The binder covered a mostly helical surface of a bacterial BlaI/MecI/CopY family transcriptional regulator. Leucine, isoleucine and phenylalanine side chains lined this surface, interspersed with charged residues. The starting design was a 63-residue minibinder with three helices.

Target sequence: MKKNALPKLTPAEFEIMNAVWNSGELTVTEIMNQVNKNNKRNLTRSTIQVQIGRLEEKGWLNHRQEGNKFFFKSTTPRSEASAAIALDIGDRIFGGSCVELVKAFFSRSAVSSEEIRQLRELIDKYEEK

Starting binder: NNSPDYYFKVGGKEFVAYPLRFIMDEGLEIFKRVKAGEKPNKSEEIVLLFVARLAKLLIKVAQ

The predicted pose of the binder on its target:
């Protein structure tokens, strides 16, 4: 099997993968519920099933069957997926005018005071490398 | 447009902020384990370095 690189995720597919990475193994209904709740979506079960099918075709998900239920899990650890995405987008973000992107990200995403504190610690530790 | 707040343009392409939030969250989780004494593997180190660079920009904006 050639698994050098998986096909890129669409935004909708990423929402599904994020739910699975956060929880480990999930059924279709659990994925639907988490995607809709966490991303303020109203997707139907059939839409979720189509997206899951695409993710399986892309090699991002596999399943096991227990009775009449399928349980889906990621084929790729979160850290590996994160590293691949970081490499894919890093040159575009840090090689160009990244300030506007970061401003847009910050004003559109809730970054808590606690997260900012932890990010400061991370900078202090990793900037010295 | 009626998209969520996660779309930006970078180099003429629209970009979903999910990848940035996703990577930041993973980096913070890895960092928690590093502070507990674990050594990051290669993928984890890539994530940590990316998040350090991103965080410098975020904190400058957040002041």
């Amino acid at each position: 099997m050639k698994k050098n690189a998986l096909p890129k995720l669409t935004p909708a597919e990423f929402e599904i993968m994020n739910a699975v990475w956060n929880s480990g193994e999930l059924t279709v209904t659990e994925i639907m519920n988490q995607v809709n709740k966490n991303n303020k979506r109203n997707l139907t079960r059939s839409t979720i099933q189509v997206q899951i099918g695409r993710l399986e075709e892309k090699g991002w998900l596999n399943h096991r069957q227990e009775g009449n239920k399928f349980f889906f899990k990621s084929t790729t650890p979160r850290s590996e997926a994160s590293a691949a995405i970081a490499l894919d987008i890093g040159d575009r973000i840090f090689g160009g005018s990244c300030v506007e992107l970061v401003k847009a990200f910050f004003s559109r995403s809730a970054v808590s005071s606690e997260e900012i504190r932890q990010l400061r610690e991370l900078i202090d530790k990793y900037e010295e490398k | 447009n009626n998209s969520p707040d996660y779309y930006f343009k970078v180099g003429g392409k629209e970009f979903v902020a999910y990848p940035l939030r996703f990577i930041m969250d993973e980096g913070l989780e890895i960092f928690k384990r590093v502070k507990a004494g674990e050594k990051p593997n290669k993928s984890e180190e890539i994530v940590l370095l990316f998040v350090a660079r991103l965080a410098k920009l975020l904190i400058k904006v957040a002041q």

All structures and binding effects described here were predicted by computation, not measured in a laboratory. Each mutant was built on, and compared with, the best design so far, called the baseline. Replaced residues always belong to the binder, and their contact partners to the target.

## Mutant 1: V10Q+L57K

Val10 in the first helix rested on target Leu101, while Leu57 in the third met Phe94, Cys98 and Val102. The mutant ranked better and became the baseline.

Gln10 hydrogen-bonded to the backbone of target Ile93 and Ser97. Lys57 lay against Phe94, Cys98 and Leu101, a reminder that lysine's hydrocarbon stem can do some of a leucine's work. The new hydrogen bonds may have helped, but neither replacement was tested alone.

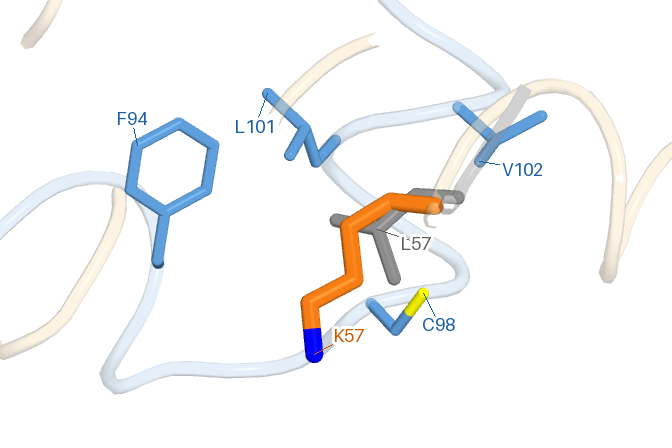
L57K beside target Phe94, Cys98, Leu101 and Val102, with the old side chain gray, the new one orange and target residues blue. Throughout, dashed lines are the polar contacts of just the one model drawn; a bond that most other predictions lack is treated as absent in the text.

## Mutant 2: I23T+F31V+I46F+L54I

In the second helix, Ile23 contacted target Ile85 and Ala86, and Phe31 spanned Glu121, Leu122, Lys125 and Tyr126. In the third, Ile46 met Ala83 and Leu87, and Leu54 met Phe94 and Leu101. Predicted affinity fell sharply.

No reliable bound arrangement emerged, so the new contacts were unknown. Reshaping so many hydrophobic side chains together plausibly spoiled the fit.

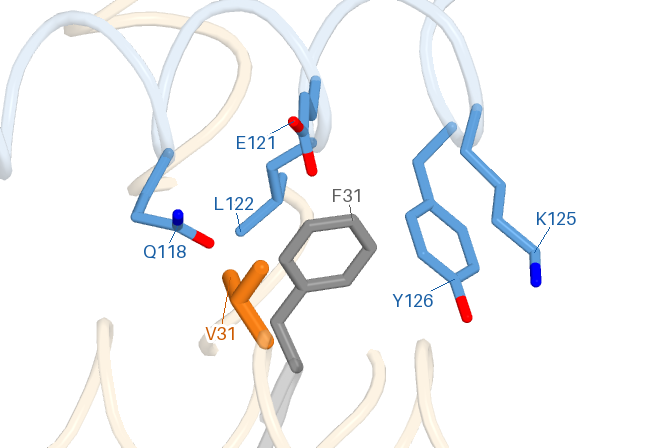
F31V, laid onto the earlier design's pose, near target Glu121, Leu122, Lys125 and Tyr126.

## Mutant 3: Y18K+P19L+F31Y+S43A

Tyr18 and Pro19 both touched target Phe14, Phe31 covered the patch around Leu122, and Ser43 sat against Glu80. This mutant ranked far better, and all four replacements entered the baseline.

Lys18 formed a salt bridge with target Glu15 and a hydrogen bond with Asn39, although it also approached the like-charged Arg108. Leu19 reached Ile85 as well as Phe14, Tyr31 hydrogen-bonded to Glu121, and Ala43 stayed by Glu80. Leucine offers more hydrophobic surface than proline and restores a helix's backbone hydrogen-bond donor, which might have helped, though this mutant could not apportion credit.

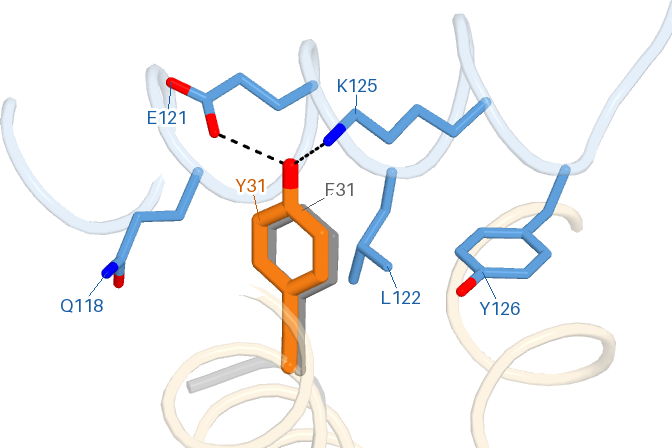
F31Y among target Gln118, Glu121, Leu122, Lys125 and Tyr126.

## Mutant 4: V16I+E26N+Y31W+A43E

Val16 touched target Leu101, Glu26 paired with Arg78, Tyr31 bonded to Glu121, and Ala43 adjoined Glu80. The combination ranked far worse.

The model found no convincing placement for it. Glu43 could have been repelled by target Glu80, but without a trustworthy structure that remained a guess.

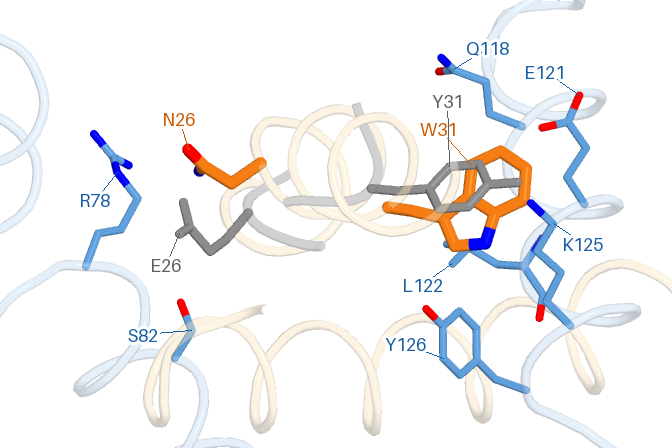
Y31W and E26N, laid onto the earlier design's pose, near target Arg78, Ser82, Glu121 and Tyr126.

## Mutant 5: P4V+A55P

Pro4 grazed target Asp88 and Arg92, and Ala55 nestled against Leu119 and Ile123. Predicted affinity decreased.

Val4 gained contact with target Ile89 and Arg92, but Pro55 had no consistent partner. A proline inside the third helix probably distorted a stretch that faced the target.

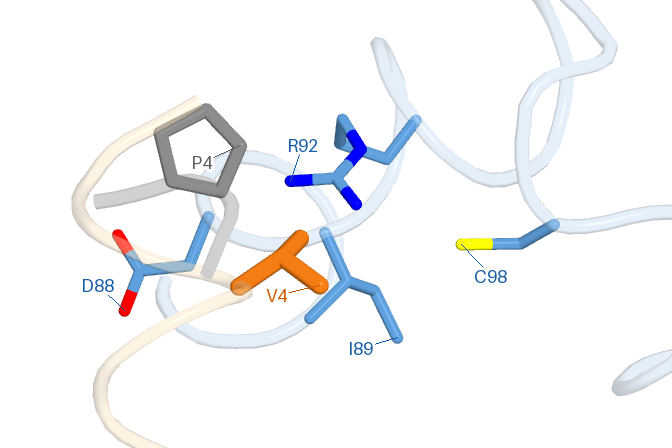
P4V near target Asp88, Ile89, Arg92 and Cys98.

## Mutant 6: L20R+I59R

Leu20 sat among target Ile93, Leu101 and Phe105, while Ile59 leaned on Arg120. With arginine at both positions, the design ranked far worse.

Arg20 kept Phe105 and bonded to its backbone but lost the other hydrophobic partners, and Arg59 only brushed Ile123. Putting a charge into a greasy cluster was probably costly, and target Arg120 may also have repelled Arg59.

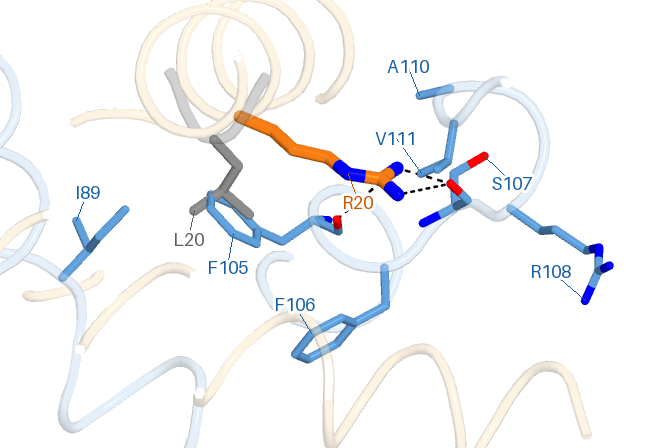
L20R near target Ile89, Phe105, Phe106 and Arg108.

## Mutant 7: K18E+M24T

Lys18 held its salt bridge to target Glu15, and Met24 lay on Phe105 and Leu119. The ranking was essentially unchanged, so the baseline stayed.

Glu18 rested against target Phe14 and Arg108 despite the nearby negative Glu15, and Thr24 made only faint contacts. Tolerance of a charge reversal suggested that the salt bridge contributed little.

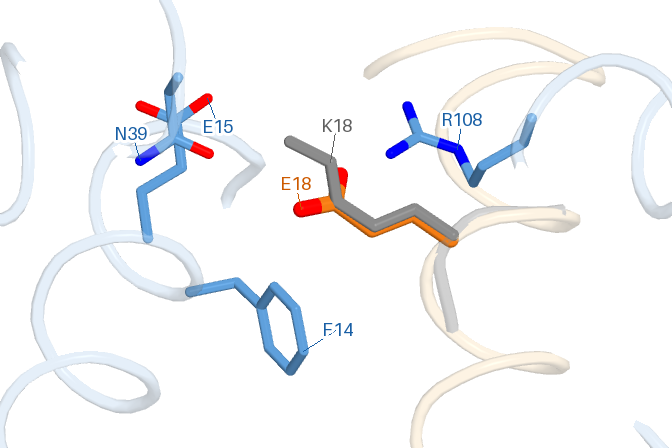
K18E beside target Phe14, Glu15, Asn39 and Arg108.

## Mutant 8: Y6L+G11D+R21Y+F22V

Tyr6 bonded to the backbone of target Lys8, and Gly11, in a loop, skimmed Pro11. Arg21 linked to Glu115 and the Ala110 backbone, while Phe22 fitted among Phe14, Trp21, Arg78 and Ser82. A large drop in predicted affinity followed.

Leu6 and Val22 were left with glancing contacts, and Asp11 with no stable ones. Tyr21 still met target Phe105 and Ser109 but lacked arginine's polar links. Lost aromatic packing and lost polar bonds could both have contributed.

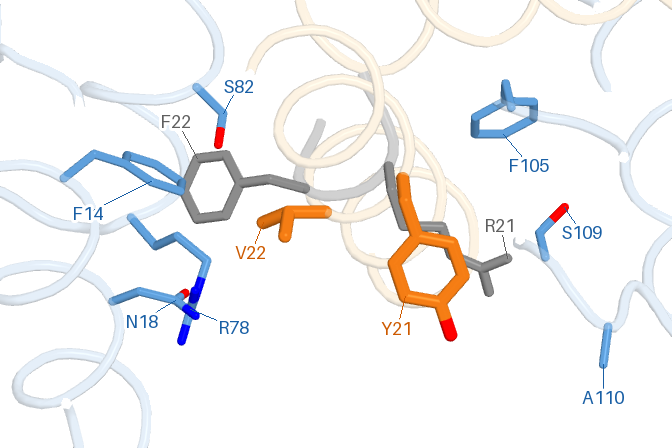
F22V and R21Y near target Phe14, Arg78, Ser82, Phe105 and Ala110.

## Mutant 9: S3E+Y7T+L20I+M24L

Ser3 hydrogen-bonded to target Lys8 and Asp88. Tyr7 also bonded to Asp88 while lying against Lys8, Ile85 and Ile89. Leu20 and Met24 shared Phe105. The mutant ranked worse.

Glu3 and Thr7 scarcely reached the target, Ile20 lost Leu101, and Leu24 kept methionine's partners. Shortening the well-connected Tyr7 was a plausible cause, though it was not isolated.

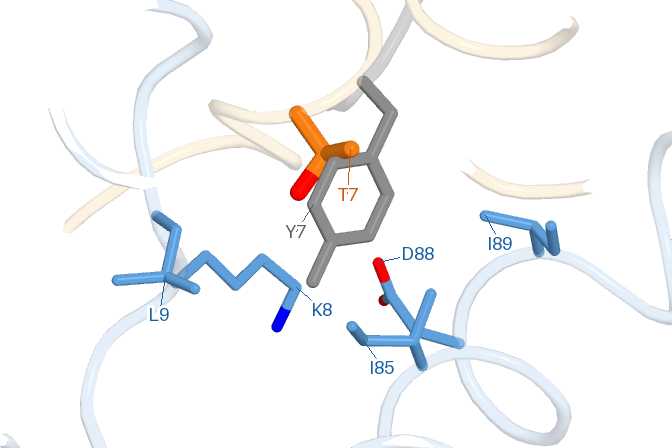
Y7T near target Lys8, Leu9, Ile85, Asp88 and Ile89.

## Mutant 10: F8L+Q10V

In the current baseline, Phe8 lay against target Arg92 and Gln10 against Pro11. Predicted affinity held roughly steady.

Leu8 made light contact with target Arg92 and Leu101, and Val10 kept Pro11. Gln10's earlier hydrogen bonds were already absent from the baseline, which may explain why valine could return.

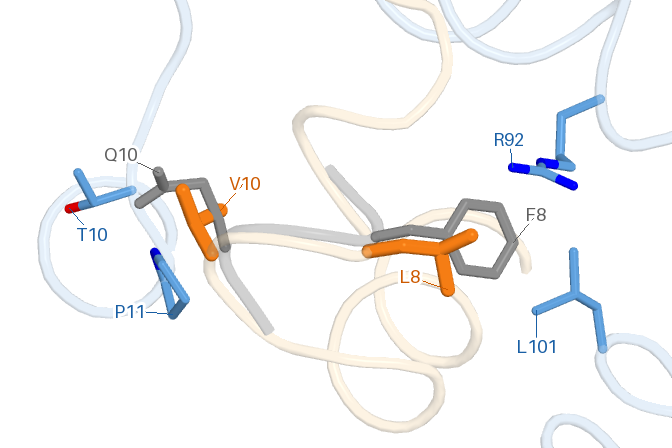
F8L and Q10V near target Thr10, Pro11, Arg92 and Leu101.

## Mutant 11: K18I+E26A

Lys18 and Glu26 formed salt bridges with target Glu15 and Arg78, respectively. Without either charge, the design ranked about the same.

Ile18 settled against target Phe14 and Arg108, while Ala26 hardly met Arg78 and Ser82. Both bridges appeared dispensable, perhaps because water competes well for such charged groups.

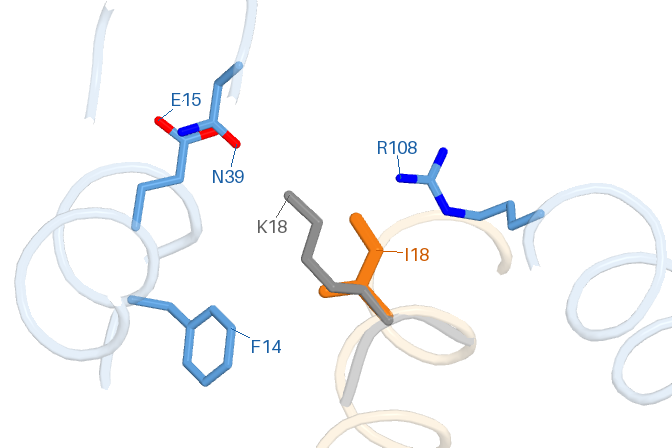
K18I beside target Phe14, Glu15, Asn39 and Arg108.

## Mutant 12: Q10V+Y31F+A43S+K57L

These replacements restored starting residues. Gln10 had touched target Pro11, Tyr31 had bonded to Glu121, Ala43 had met Glu80, and Lys57 had lain on Phe94 and Cys98. The ranking hardly moved.

Val10 and Ser43 kept the same partners, Phe31 lost the hydrogen bond but reached target Tyr126, and Leu57 met Cys98 and Val102. Because this mutant differed from the starting design only by Y18K+P19L, that pair appeared sufficient for the predicted gain.

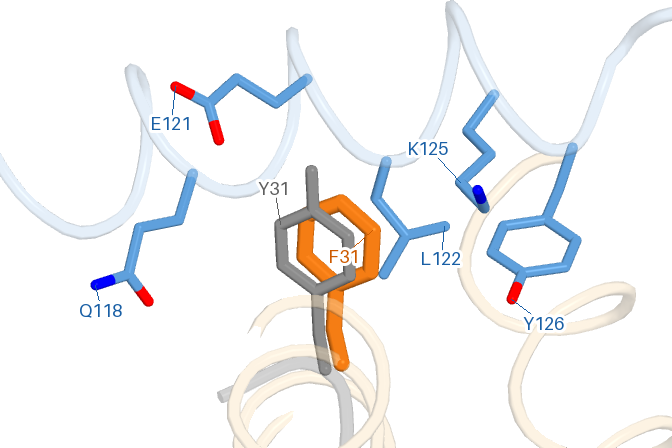
Y31F among target Gln118, Glu121, Leu122, Lys125 and Tyr126.

## Mutant 13: F8W+K18R+Y31W+L49F

Phe8 touched target Arg92, Lys18 paired with Glu15, Tyr31 bonded to Glu121, and Leu49 met Tyr126. Enlarging all four left predicted affinity about level.

Trp8 added target Ile89 and Ile93, Arg18 retained the salt bridge, Trp31 kept the hydrogen bond and added Tyr126, and Phe49 stayed on Tyr126. The extra contact brought no evident benefit. Trp31 alone seemed unlikely to explain mutant 4.

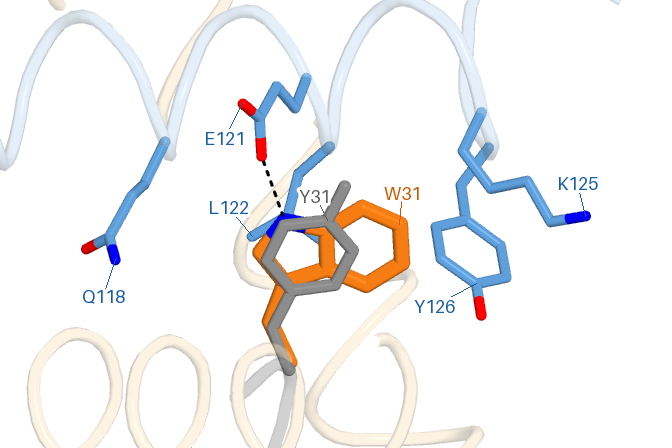
Y31W among target Gln118, Glu121, Leu122, Lys125 and Tyr126.

## Mutant 14: Y6R+L54I

Tyr6 lay along target Lys8 and Leu9 and bonded to the Lys8 backbone, whereas Leu54 now only grazed Phe94. This pair ranked worse.

Arg6 lost the hydrogen bond and brought positive charge near target Lys8, a possible penalty. Ile54 met Phe94 more fully, but its branched side chain suits a helix less well, so either replacement could have mattered.

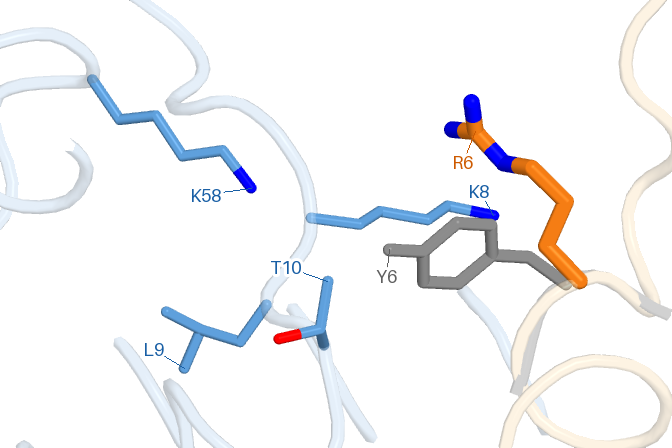
Y6R near target Lys8, Leu9, Thr10 and Lys58.

## Mutant 15: S3D+Q10D+K18Y+E26M

Ser3 bonded to target Lys8 and Asp88, Gln10 touched Pro11, Lys18 paired with Glu15, and Glu26 paired with Arg78. Here predicted affinity decreased.

Asp3 retained only slight contact with target Lys8, and Asp10 had no lasting partner. Tyr18 met Phe14 and bonded to Asn18, while Met26 kept glutamate's neighbors without the salt bridge. These contacts did not single out a cause.

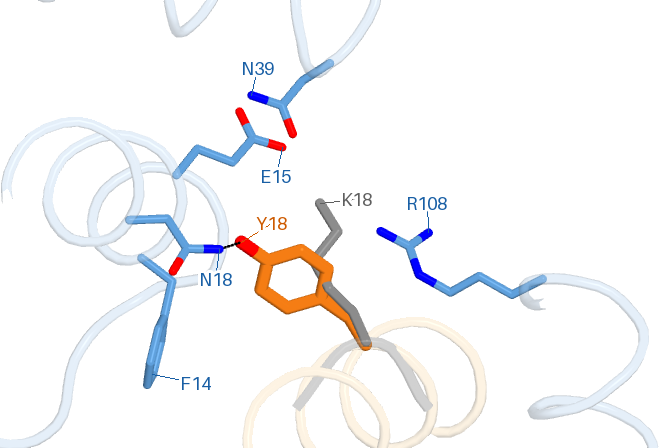
K18Y beside target Phe14, Glu15, Asn18, Asn39 and Arg108.

## Mutant 16: K18Y+K32N

Lys18 engaged target Glu15 and Asn39, and Lys32 brushed Gln118. The mutant ranked on a par with the baseline.

Tyr18 again bonded to target Asn18, and Asn32 bonded to Gln118. Since the original tyrosine could return without clear cost, P19L became the likeliest source of mutant 3's gain, although it was never tested alone.

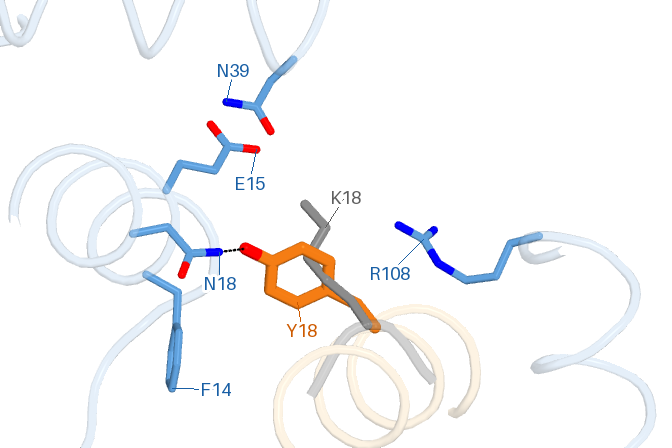
K18Y near target Phe14, Glu15, Asn18, Asn39 and Arg108.

## Mutant 17: E14D+A55F

Glu14 lightly touched target Arg108, and Ala55 faced Leu119 and Ile123. No clear change in predicted affinity resulted.

Asp14 remained marginal, while Phe55 extended to target Ile116 and binder Ile59 lost contact with target Arg120. Room for a ring at position 55 supported the idea that proline's problem there was backbone geometry.

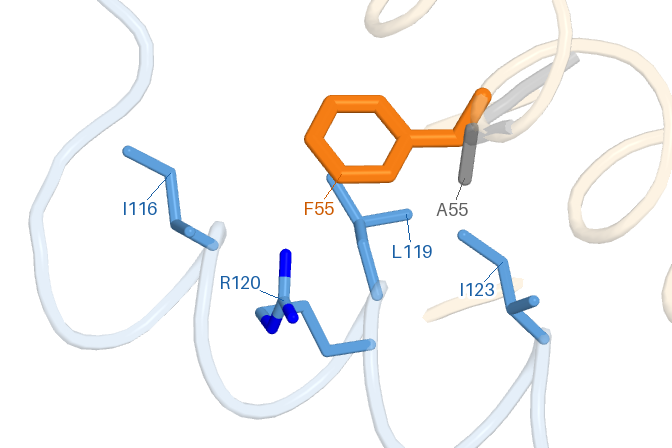
A55F among target Ile116, Leu119, Arg120 and Ile123.

## Mutant 18: S3D+Q10E+Y31F+L58I

Ser3 bonded to target Lys8 and Asp88, Gln10 met Pro11, Tyr31 bonded to Glu121, and Leu58 touched Val102, Phe105 and Phe106. The two designs ranked about equally.

Asp3 lost serine's hydrogen bonds, Glu10 kept target Pro11, Phe31 reached Tyr126, and Ile58 retained both phenylalanines. With S3D and K18Y each tolerated, mutant 15's decline pointed toward Q10D, E26M or a combined effect.

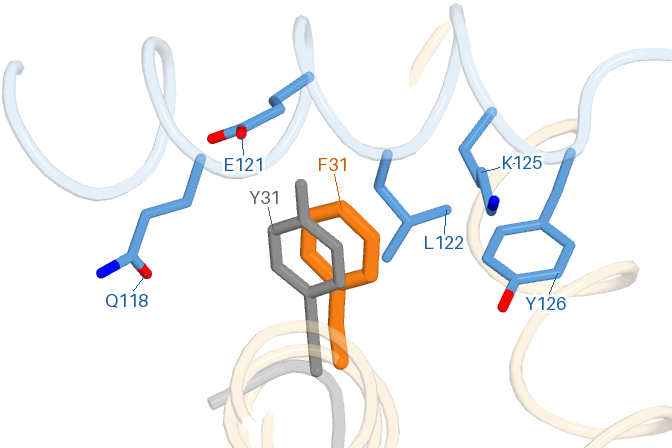
Y31F near target Gln118, Glu121, Leu122, Lys125 and Tyr126.

## Mutant 19: F15Y+A17G

Phe15 lay against target Thr10, Pro11 and Phe14, and Ala17 against Ala104 and Phe105. Predicted affinity stayed about the same.

Tyr15 added hydrogen bonds to the backbone of target Leu9 and Thr10, while Gly17 kept only a trace of contact with Phe105. A gain and a loss may have canceled, or both may have been minor.

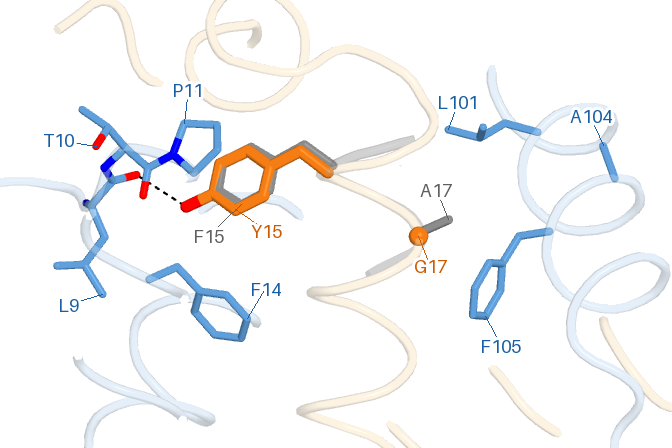
F15Y and A17G near target Leu9, Thr10, Pro11, Phe14, Ala104 and Phe105.

## The best design and its interface

Mutant 3 remained the best design, carrying V10Q+Y18K+P19L+F31Y+S43A+L57K. It ranked far better than the start, and its interface was predicted with confidence.

Final binder: NNSPDYYFKQGGKEFVAKLLRFIMDEGLEIYKRVKAGEKPNKAEEIVLLFVARLAKKLIKVAQ

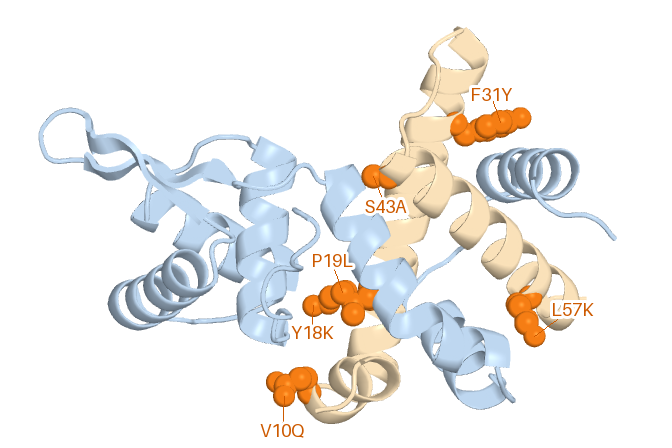
The whole final complex, with the target pale blue, the binder pale orange and side chains that differ from the start as orange spheres.

The predictions favored a hydrophobic second helix on the binder, with Leu19 against target Phe14 and Ile85, Leu20 among Ile93, Leu101 and Phe105, Phe22 near Trp21, and Ile23 on Ile85 and Ala86. In the third helix, Ile46, Phe50 and Leu58 extended this nonpolar face. The better-ranked designs also kept Tyr6 and Tyr7 by target Lys8, and Arg21 by Glu115. Much of this evidence came from grouped replacements, and Phe50 was never varied.

Binder position 31 accepted any of the aromatic residues tried, position 55 took alanine or phenylalanine, and position 18 tolerated either charge or none. Extra hydrogen bonds and salt bridges did not reliably raise predicted affinity. The predictions argued against proline inside the contacting helices, arginine in the hydrophobic cluster or beside the target's positive residues, and shrinking the binder's aromatic side chains at positions 7, 22 and 31.